# Shaping a nanobody against a Uma2 family endonuclease

The starting design is a nanobody set against a Uma2 family endonuclease from Bacteroidota, possibly a single domain of that protein.

Target: MDILQKSLTYQAFREMEFEEGDNFWYEIINGKLVQKETPNLYHQAVLGEIVFRLGKFVKYNHLGKILYAPLDVVLEKENMYHPDIFFIKKERFFIIDDKEKVVLGAPDLAIEILSKSTAGDDKGEKKDNYEKFGVREYWLVDPIRKSFEIYNLINDRFKLTSYLEEAGTLKSTLLKGFEMDIEEVFSDAEF

Starting nanobody: EVQLVESGGGLVQAGGSLRLSCAASGFKSKHYFMTWYRQAPGKEREWVAAINSPGIDIYADSVKGRFTISRDNSKNTVYLQMNSLKPEDTAVYYCNVDDLADSDGDGGYWGQGTQVTVSS

Predicted complex (target, then binder):
Amino acid sequence: MDILQKSLTYQAFREMEFEEGDNFWYEIINGKLVQKETPNLYHQAVLGEIVFRLGKFVKYNHLGKILYAPLDVVLEKENMYHPDIFFIKKERFFIIDDKEKVVLGAPDLAIEILSKSTAGDDKGEKKDNYEKFGVREYWLVDPIRKSFEIYNLINDRFKLTSYLEEAGTLKSTLLKGFEMDIEEVFSDAEF
Amino acid sequence: EVQLVESGGGLVQAGGSLRLSCAASGFKSKHYFMTWYRQAPGKEREWVAAINSPGIDIYADSVKGRFTISRDNSKNTVYLQMNSLKPEDTAVYYCNVDDLADSDGDGGYWGQGTQVTVSS
């Protein structure tokens, strides 16, 4: 029995010593410390195109805030993630702790842009926890397949509500009236 | 229908303690924050503390270290333990739930409020 397998909490993680900035490369998934790799340039370009479109819509409609990694998002004490993109509605801004540089609770929307190193977690344990801890809408974006997969929390379970591959108009159930042409997103993200 | 009922308010001397309760009924989803706000006469309502179903608790700076929020999921009740009370804590305290799946669209439900008065 390995007594050192005690689940890691976010508080314990905050007490760990890292080289300056190295803590940004870690998540806590079900009490296990998981190191993330640097995303490639196309991943970041796709992220930028999505942030631009969501940010414009959210700002002009005064809905809340679009934020993006790196930033600690604590779903509960043993689960801290850095979602690629997330949205917090203005009525829930109290979960943002600027002094501690942390978001304490589930965002309303979480978006993960898949990479080889992260896809398993984004489709597996992280998705399960986003569901369990109350994320209202979850997007999986695959830059290789050029696909968008959208889940909405319905009766406490994620239900796949939209799947688009290569082309189509994405609509958000959470952000009513938001539309985005996915072909434009992937095309505009090209260098 | 969602109903929130606050209780436990009263008159207390500075330095004293009170424990507020918010009993909730009619919820269809467990994925929510329960939140305390307060409003002093002539002032805008301000956020005080929040707790979600997993037990993440969050506090306004003005009450950190003095107030503790907790919840009893079996009773669907949230508590606010208020210690080291100051006259500036005098307000009507309101319970709010802001993350219901089938709320009517205004960011949740509110209780009727409970008065807390702290005398010097």

Numbering is sequential along each chain, rather than by an antibody scheme. Of the binder's three recognition loops, CDR1 reaches target Lys132 and Asp156, while CDR2 lies against target Val74, Glu76, Leu104 and Phe133. Binder Phe33, Trp47, Ala50 and Ile58 gather around a hydrophobic patch formed by target Phe94 and Ile95.

Every structure here, and every judgment of whether binding rises, falls or holds, is computed rather than measured. Each step changes the baseline, the best design so far.

## Step 1

Does changing serine 29 to aspartate, lysine 30 to histidine, histidine 31 to arginine and phenylalanine 33 to leucine favour binding?

Result: It strongly disfavours predicted binding, and the baseline stays. No reliable pose emerges. Ser29 originally hydrogen-bonds to target Asp156, so an aspartate might be repelled, but these CDR1 changes cannot be separated.

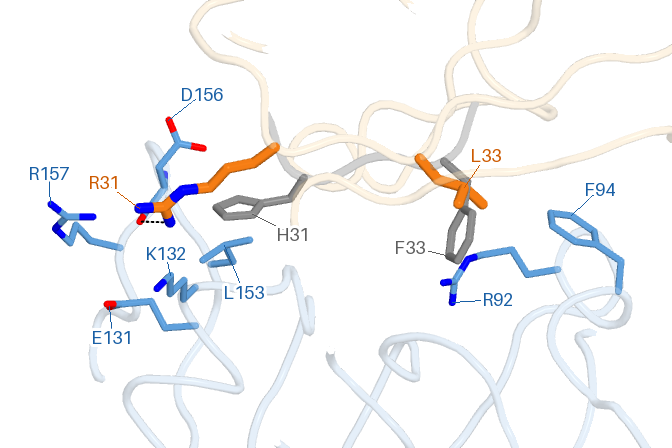
Histidine 31 to arginine and phenylalanine 33 to leucine near target Lys132, Asp156 and Phe94, with old side chains gray, new ones orange and target residues blue. In every panel, a dashed line is a polar contact in that particular model; some don't hold up in repeat predictions, and the text doesn't count them.

## Step 2

Would you expect phenylalanine 33 to tyrosine, with leucine 100 to serine, to help engage the target?

Result: Yes, it should help, and the pair joins the baseline. Tyr33 keeps the packing against target Arg92, Phe94 and Ile95 and adds a hydrogen bond to the target's Ala106 backbone. In CDR3, Ser100 makes only glancing contact, while binder Asp98 gains a salt bridge to target Arg92. Either change may contribute.

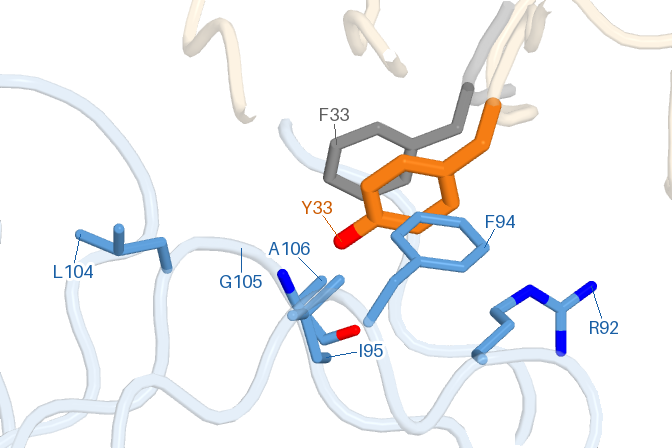
Phenylalanine 33 to tyrosine beside target Arg92, Phe94, Ile95 and Ala106.

## Step 3

Would skipping isoleucine 58 to tyrosine mean missing a better binder?

Result: Yes, predicted binding improves, so Tyr58 is kept. It preserves isoleucine's contacts with target Phe94, Ile95 and Leu104 and hydrogen-bonds to that leucine's backbone. The broad ring, the new bond or both could account for the gain.

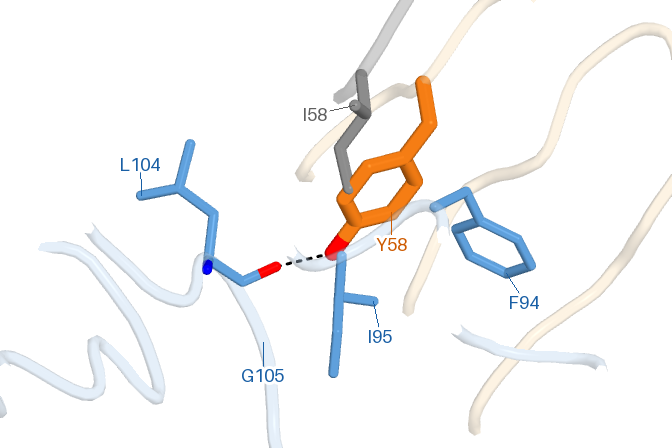
Isoleucine 58 to tyrosine beside target Phe94, Ile95 and Leu104.

## Step 4

What is the verdict on lysine 30 to arginine with isoleucine 56 to phenylalanine?

Result: Beneficial in the prediction, and both carry forward. Arg30 retains lysine's hold on target Asp156 and adds a hydrogen bond to the target's Lys132 backbone. Where Ile56 now rests only on target Leu104, Phe56 also covers Val74, Glu76 and Gly105, plausibly filling the surface better.

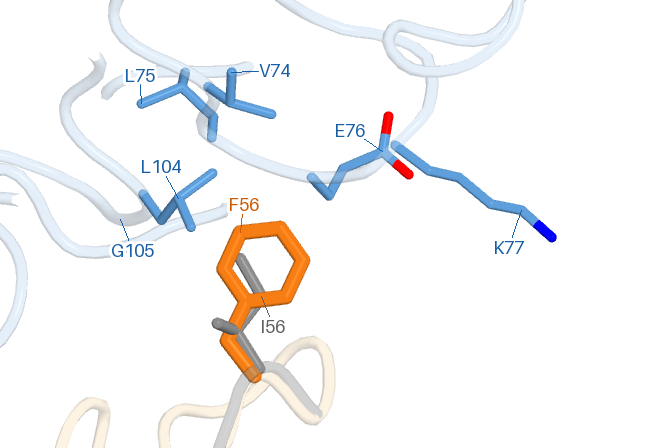
Isoleucine 56 to phenylalanine among target Val74, Glu76, Leu104 and Gly105.

## Step 5

Does tyrosine 32 to leucine, with tyrosine 33 to methionine, damage the interface?

Result: Yes, predicted binding suffers, and neither is kept. Leu32 gives up tyrosine's packing on target Phe133, Gly134 and Leu153 and its hydrogen bond to Asp156. Met33 retains only target Phe94. New bonds from binder Ser29 and His31 apparently cannot compensate.

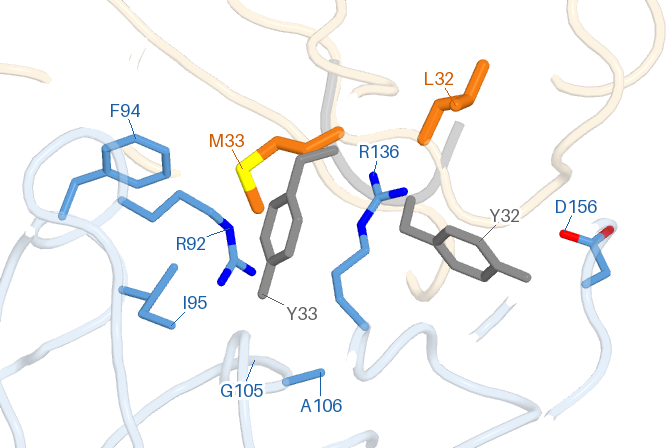
Tyrosine 32 to leucine and tyrosine 33 to methionine near target Asp156 and Phe94.

## Step 6

Is binding favoured by serine 29 to valine with glycine 105 to leucine?

Result: No, the prediction is far worse, and the baseline stands. The variant has no dependable pose. Ser29 only grazes the target and binder Gly105 has no steady contact, so lost contacts explain little. CDR3 may need glycine's flexibility.

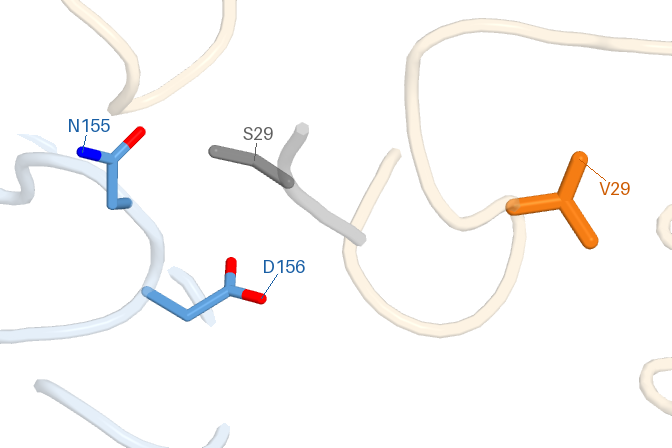
Serine 29 to valine, laid onto the earlier design's pose, near target Asn155 and Asp156.

## Step 7

Should tyrosine 58 to glycine, with aspartate 98 to methionine, help engagement?

Result: No, it should hinder it badly, and both are discarded. No convincing pose remains. Glycine removes the ring that covers target Phe94 and Ile95, and neutral methionine cannot replace aspartate's salt bridges to target Lys89 and Arg92. Either loss could matter.

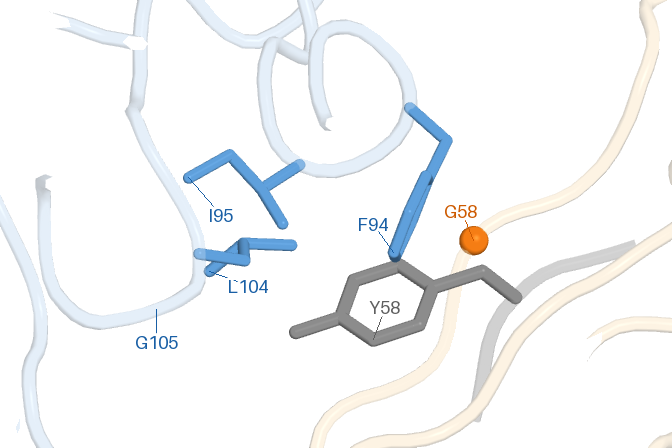
Tyrosine 58 to glycine beside target Phe94, Ile95 and Leu104.

## Step 8

Would dropping alanine 50 to isoleucine, paired with aspartate 102 to glycine, mean missing a better binder?

Result: No, drop it; predicted binding declines sharply, with no trustworthy pose. Ala50 sits against target Phe94, where a branched side chain may not fit. Asp102 only brushes target Lys89 and Lys176, though glycine could also loosen CDR3.

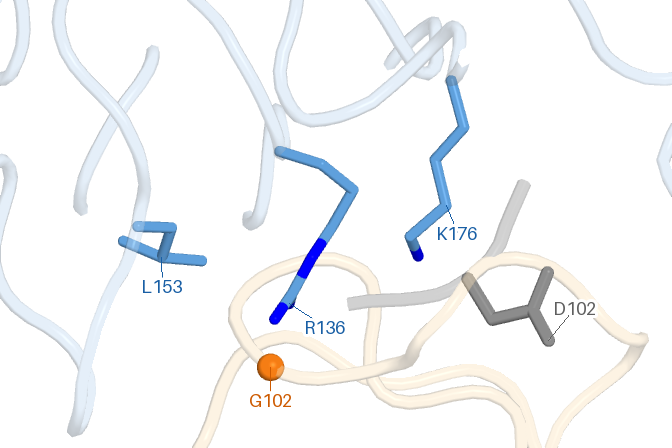
Aspartate 102 to glycine, laid onto the earlier design's pose, near target Arg136 and Lys176.

## Step 9

How should we judge tyrosine 32 to arginine with serine 100 to lysine?

Result: Detrimental in the prediction, so the baseline stays. Arg32 forms a salt bridge with target Asp156 but loses tyrosine's packing and approaches the like-charged target Arg136, which Lys100 also skirts. Binder Arg30 lets go of Asp156. The new bridge seems a poor trade.

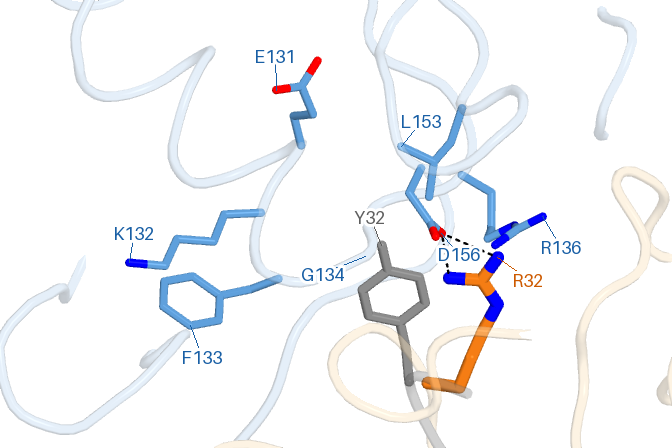
Tyrosine 32 to arginine among target Phe133, Arg136, Leu153 and Asp156.

## Step 10

Is the interface harmed by serine 29 to valine, tyrosine 33 to tryptophan, proline 54 to alanine and aspartate 104 to glycine?

Result: Yes, predicted binding suffers greatly, and the set is rejected. Trp33 keeps tyrosine's packing but lacks its bond to target Ala106, and binder Arg30 loses target Asp156. Ala54 preserves proline's contacts, while binder positions 29 and 104 contribute little before or after. Blame cannot be assigned to one change.

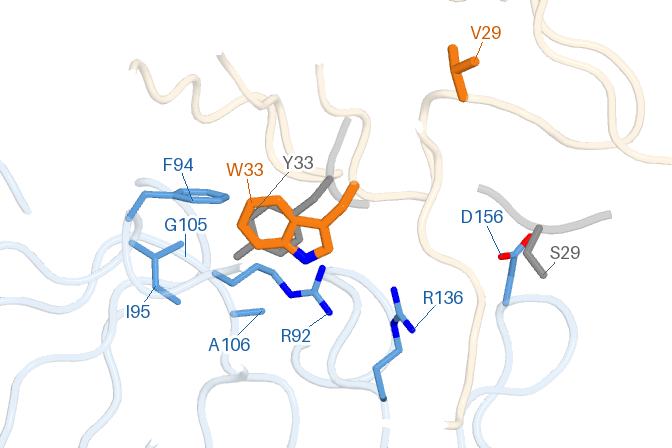
Tyrosine 33 to tryptophan and serine 29 to valine near target Phe94, Ala106 and Asp156.

## Step 11

Does tyrosine 33 to asparagine favour binding or disfavour it?

Result: It heavily disfavours predicted binding, so tyrosine stays. Short, polar Asn33 just grazes target Arg92, losing Phe94, Ile95 and the Ala106 bond. Neighbouring binder Tyr32 also loses packing. This lone change suggests that Tyr33 anchors CDR1.

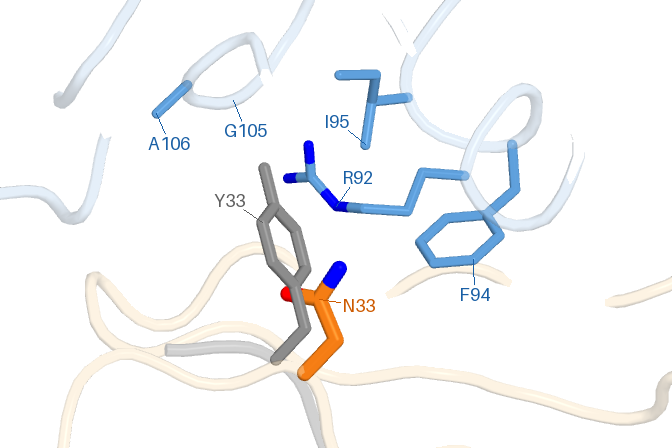
Tyrosine 33 to asparagine near target Arg92, Phe94 and Ala106.

## Step 12

Would you expect tyrosine 33 to valine, with proline 54 to isoleucine, to aid engagement?

Result: No, it should hinder it severely, and the baseline holds. Ile54 keeps proline's contacts with target Glu76 and Phe133, but Val33 scarcely reaches target Phe94 and loses the Ala106 bond. Hydrophobic character alone seems insufficient at 33.

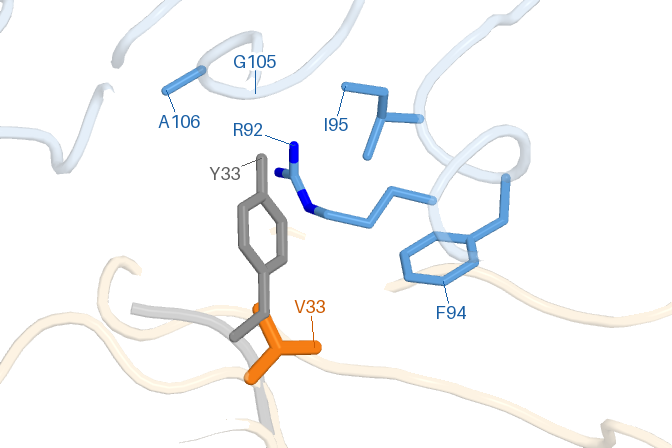
Tyrosine 33 to valine near target Phe94, Ile95 and Ala106.

## Step 13

Would skipping serine 53 to asparagine, proline 54 to alanine, tyrosine 58 to phenylalanine and serine 103 to alanine cost us a better binder?

Result: Yes, binding is predicted to improve, and all four enter the baseline. Asn53 turns a faint touch on target Phe133 into packing and bonds to the Lys132 backbone. Ala103 packs on target Phe87 and Leu174, bonding backbone to backbone with Leu174, where serine uses its side chain. Ala54 keeps proline's contacts. Phe58 still covers the hydrophobic patch without tyrosine's hydrogen bond, suggesting that the ring matters more.

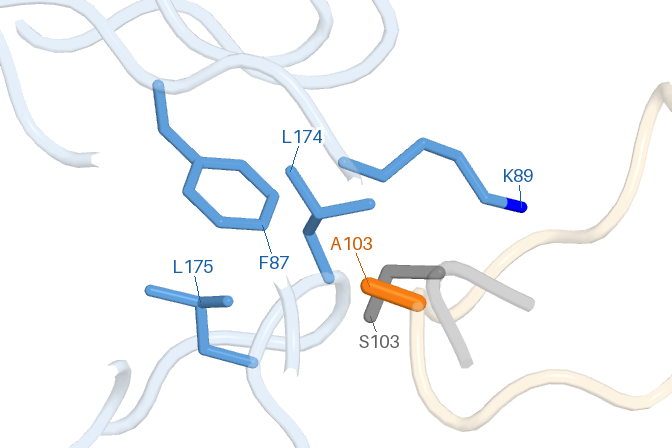
Serine 103 to alanine beside target Phe87 and Leu174.

## Step 14

What is the verdict on serine 29 to valine with aspartate 104 to histidine?

Result: Predicted to be detrimental, so neither is kept. Unlike aspartate, His104 packs on target Asn61, Leu63 and Lys176 and bonds to that lysine's backbone. However, Val29 makes no steady contact, and binder Arg30 loses its grip on target Asp156, including a salt bridge. That loss may outweigh the gains.

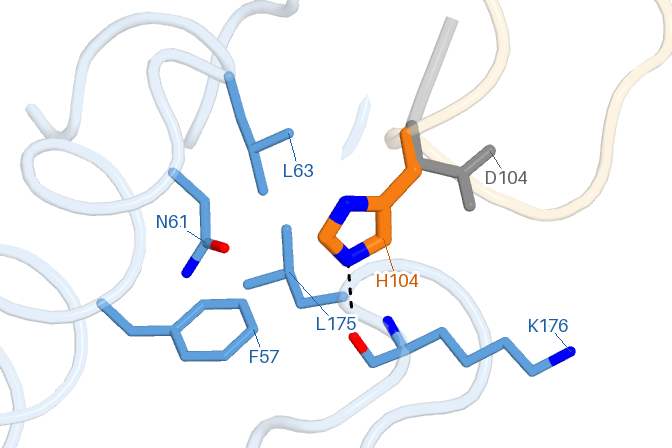
Aspartate 104 to histidine among target Asn61, Leu63 and Lys176.

## Step 15

Does tyrosine 33 to phenylalanine, with phenylalanine 56 to leucine, damage the interface?

Result: Yes, predicted binding falls steeply, and the baseline remains. Phe33 packs as before but has no hydroxyl for target Ala106. Leu56 only skims target Val74, Leu75, Leu104 and Gly105, which phenylalanine covers. Both losses probably contribute.

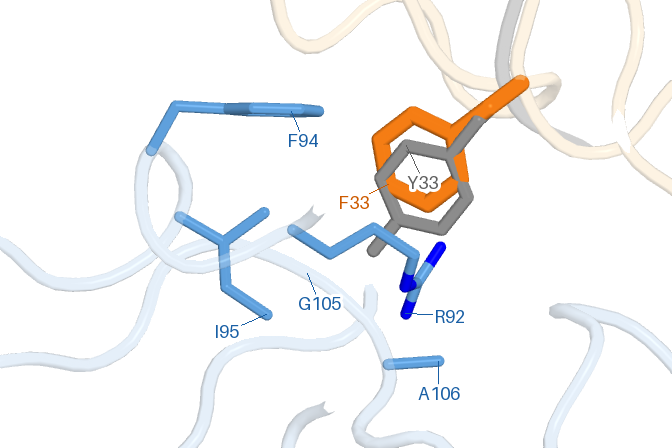
Tyrosine 33 to phenylalanine beside target Arg92, Phe94 and Ala106.

## Step 16

Is binding favoured or disfavoured by phenylalanine 56 to tryptophan?

Result: Strongly disfavoured in the prediction, so Phe56 stays. Tryptophan touches the same target residues, so its contacts do not explain the drop. The larger ring may shift the binder, whose Arg30 loses packing on target Asp156.

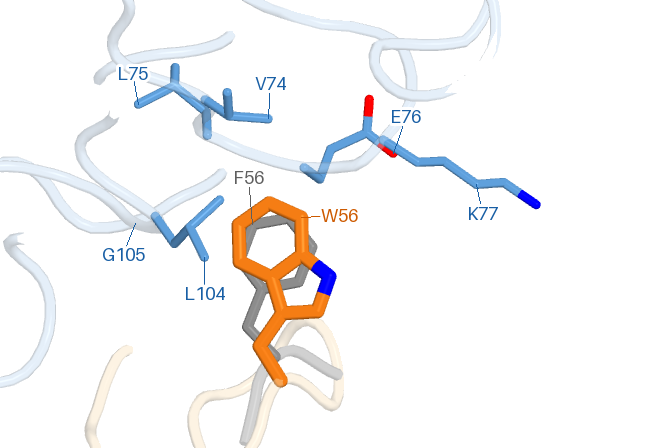
Phenylalanine 56 to tryptophan among target Val74, Leu75, Glu76 and Leu104.

## Step 17

Would you expect aspartate 102 to leucine to help engagement?

Result: No, predicted engagement is about the same, and Asp102 stays. The side chain swaps target Leu174 for Lys176. Around target Asp156, binder Tyr32 gains packing while Arg30 loses its salt bridge. Position 102 apparently needs no charge.

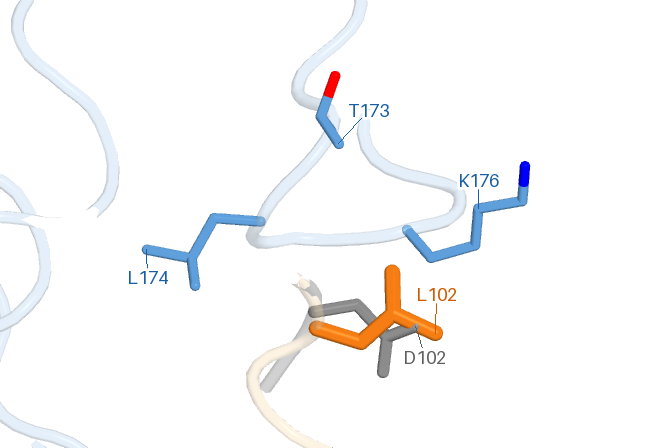
Aspartate 102 to leucine near target Leu174 and Lys176.

## Step 18

Would dropping serine 29 to glycine, tyrosine 33 to asparagine, threonine 35 to asparagine and asparagine 52 to arginine mean missing a better binder?

Result: No, drop them; predicted binding is far worse, with no credible pose. Ser29, Thr35 and Asn52 touch the target only lightly. Losing Tyr33, already costly alone in step 11, is a likely contributor.

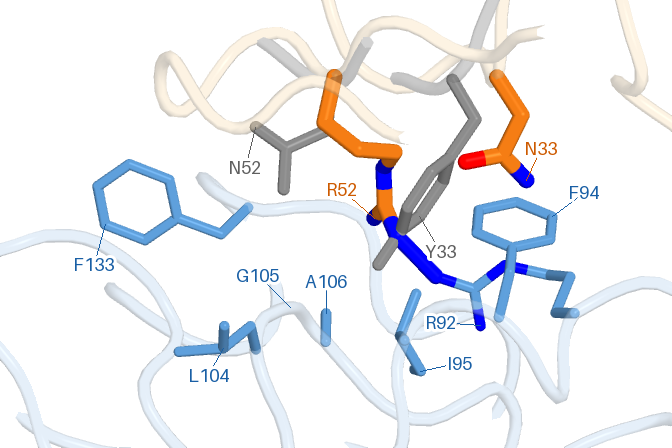
Tyrosine 33 to asparagine and asparagine 52 to arginine near target Phe94, Leu104 and Ala106.

## What this target wants

The best design comes from step 13. Its modelled interface is confident, and its predicted binding far exceeds the starting design's. It carries Arg30, Tyr33, Asn53, Ala54, Phe56, Phe58, Ser100 and Ala103.

Final nanobody: EVQLVESGGGLVQAGGSLRLSCAASGFKSRHYYMTWYRQAPGKEREWVAAINNAGFDFYADSVKGRFTISRDNSKNTVYLQMNSLKPEDTAVYYCNVDDSADADGDGGYWGQGTQVTVSS

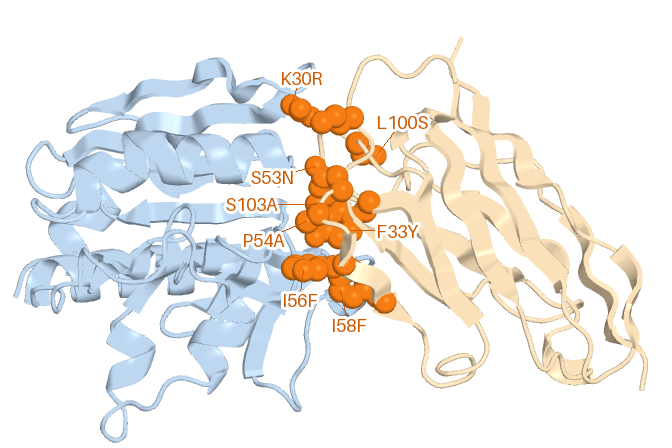
The final complex, with the target pale blue, the binder pale orange and side chains that differ from the start as orange spheres.

The predictions favour aromatic cover for the target's Phe94, Ile95 and Leu104. Binder position 33 is best as tyrosine, which both packs and bonds to the target's Ala106 backbone. Position 58 suits phenylalanine or tyrosine, and 56 suits phenylalanine. Binder Trp47 and a small Ala50 complete the packing on target Phe94.

Around that core, the favoured design holds target Asp156 with Arg30 and Tyr32, the Lys132 backbone with Asn53, Lys89 with an acidic Asp98, and Phe87 and Leu174 with a small, nonpolar Ala103. Support for these choices comes from combined changes, so it is less certain.

The predictions argue most directly against asparagine at 33 and tryptophan at 56. They also discourage other replacements for Tyr33, removing the ring at 32, 56 or 58, and gaining peripheral contacts at the expense of the hold on target Asp156.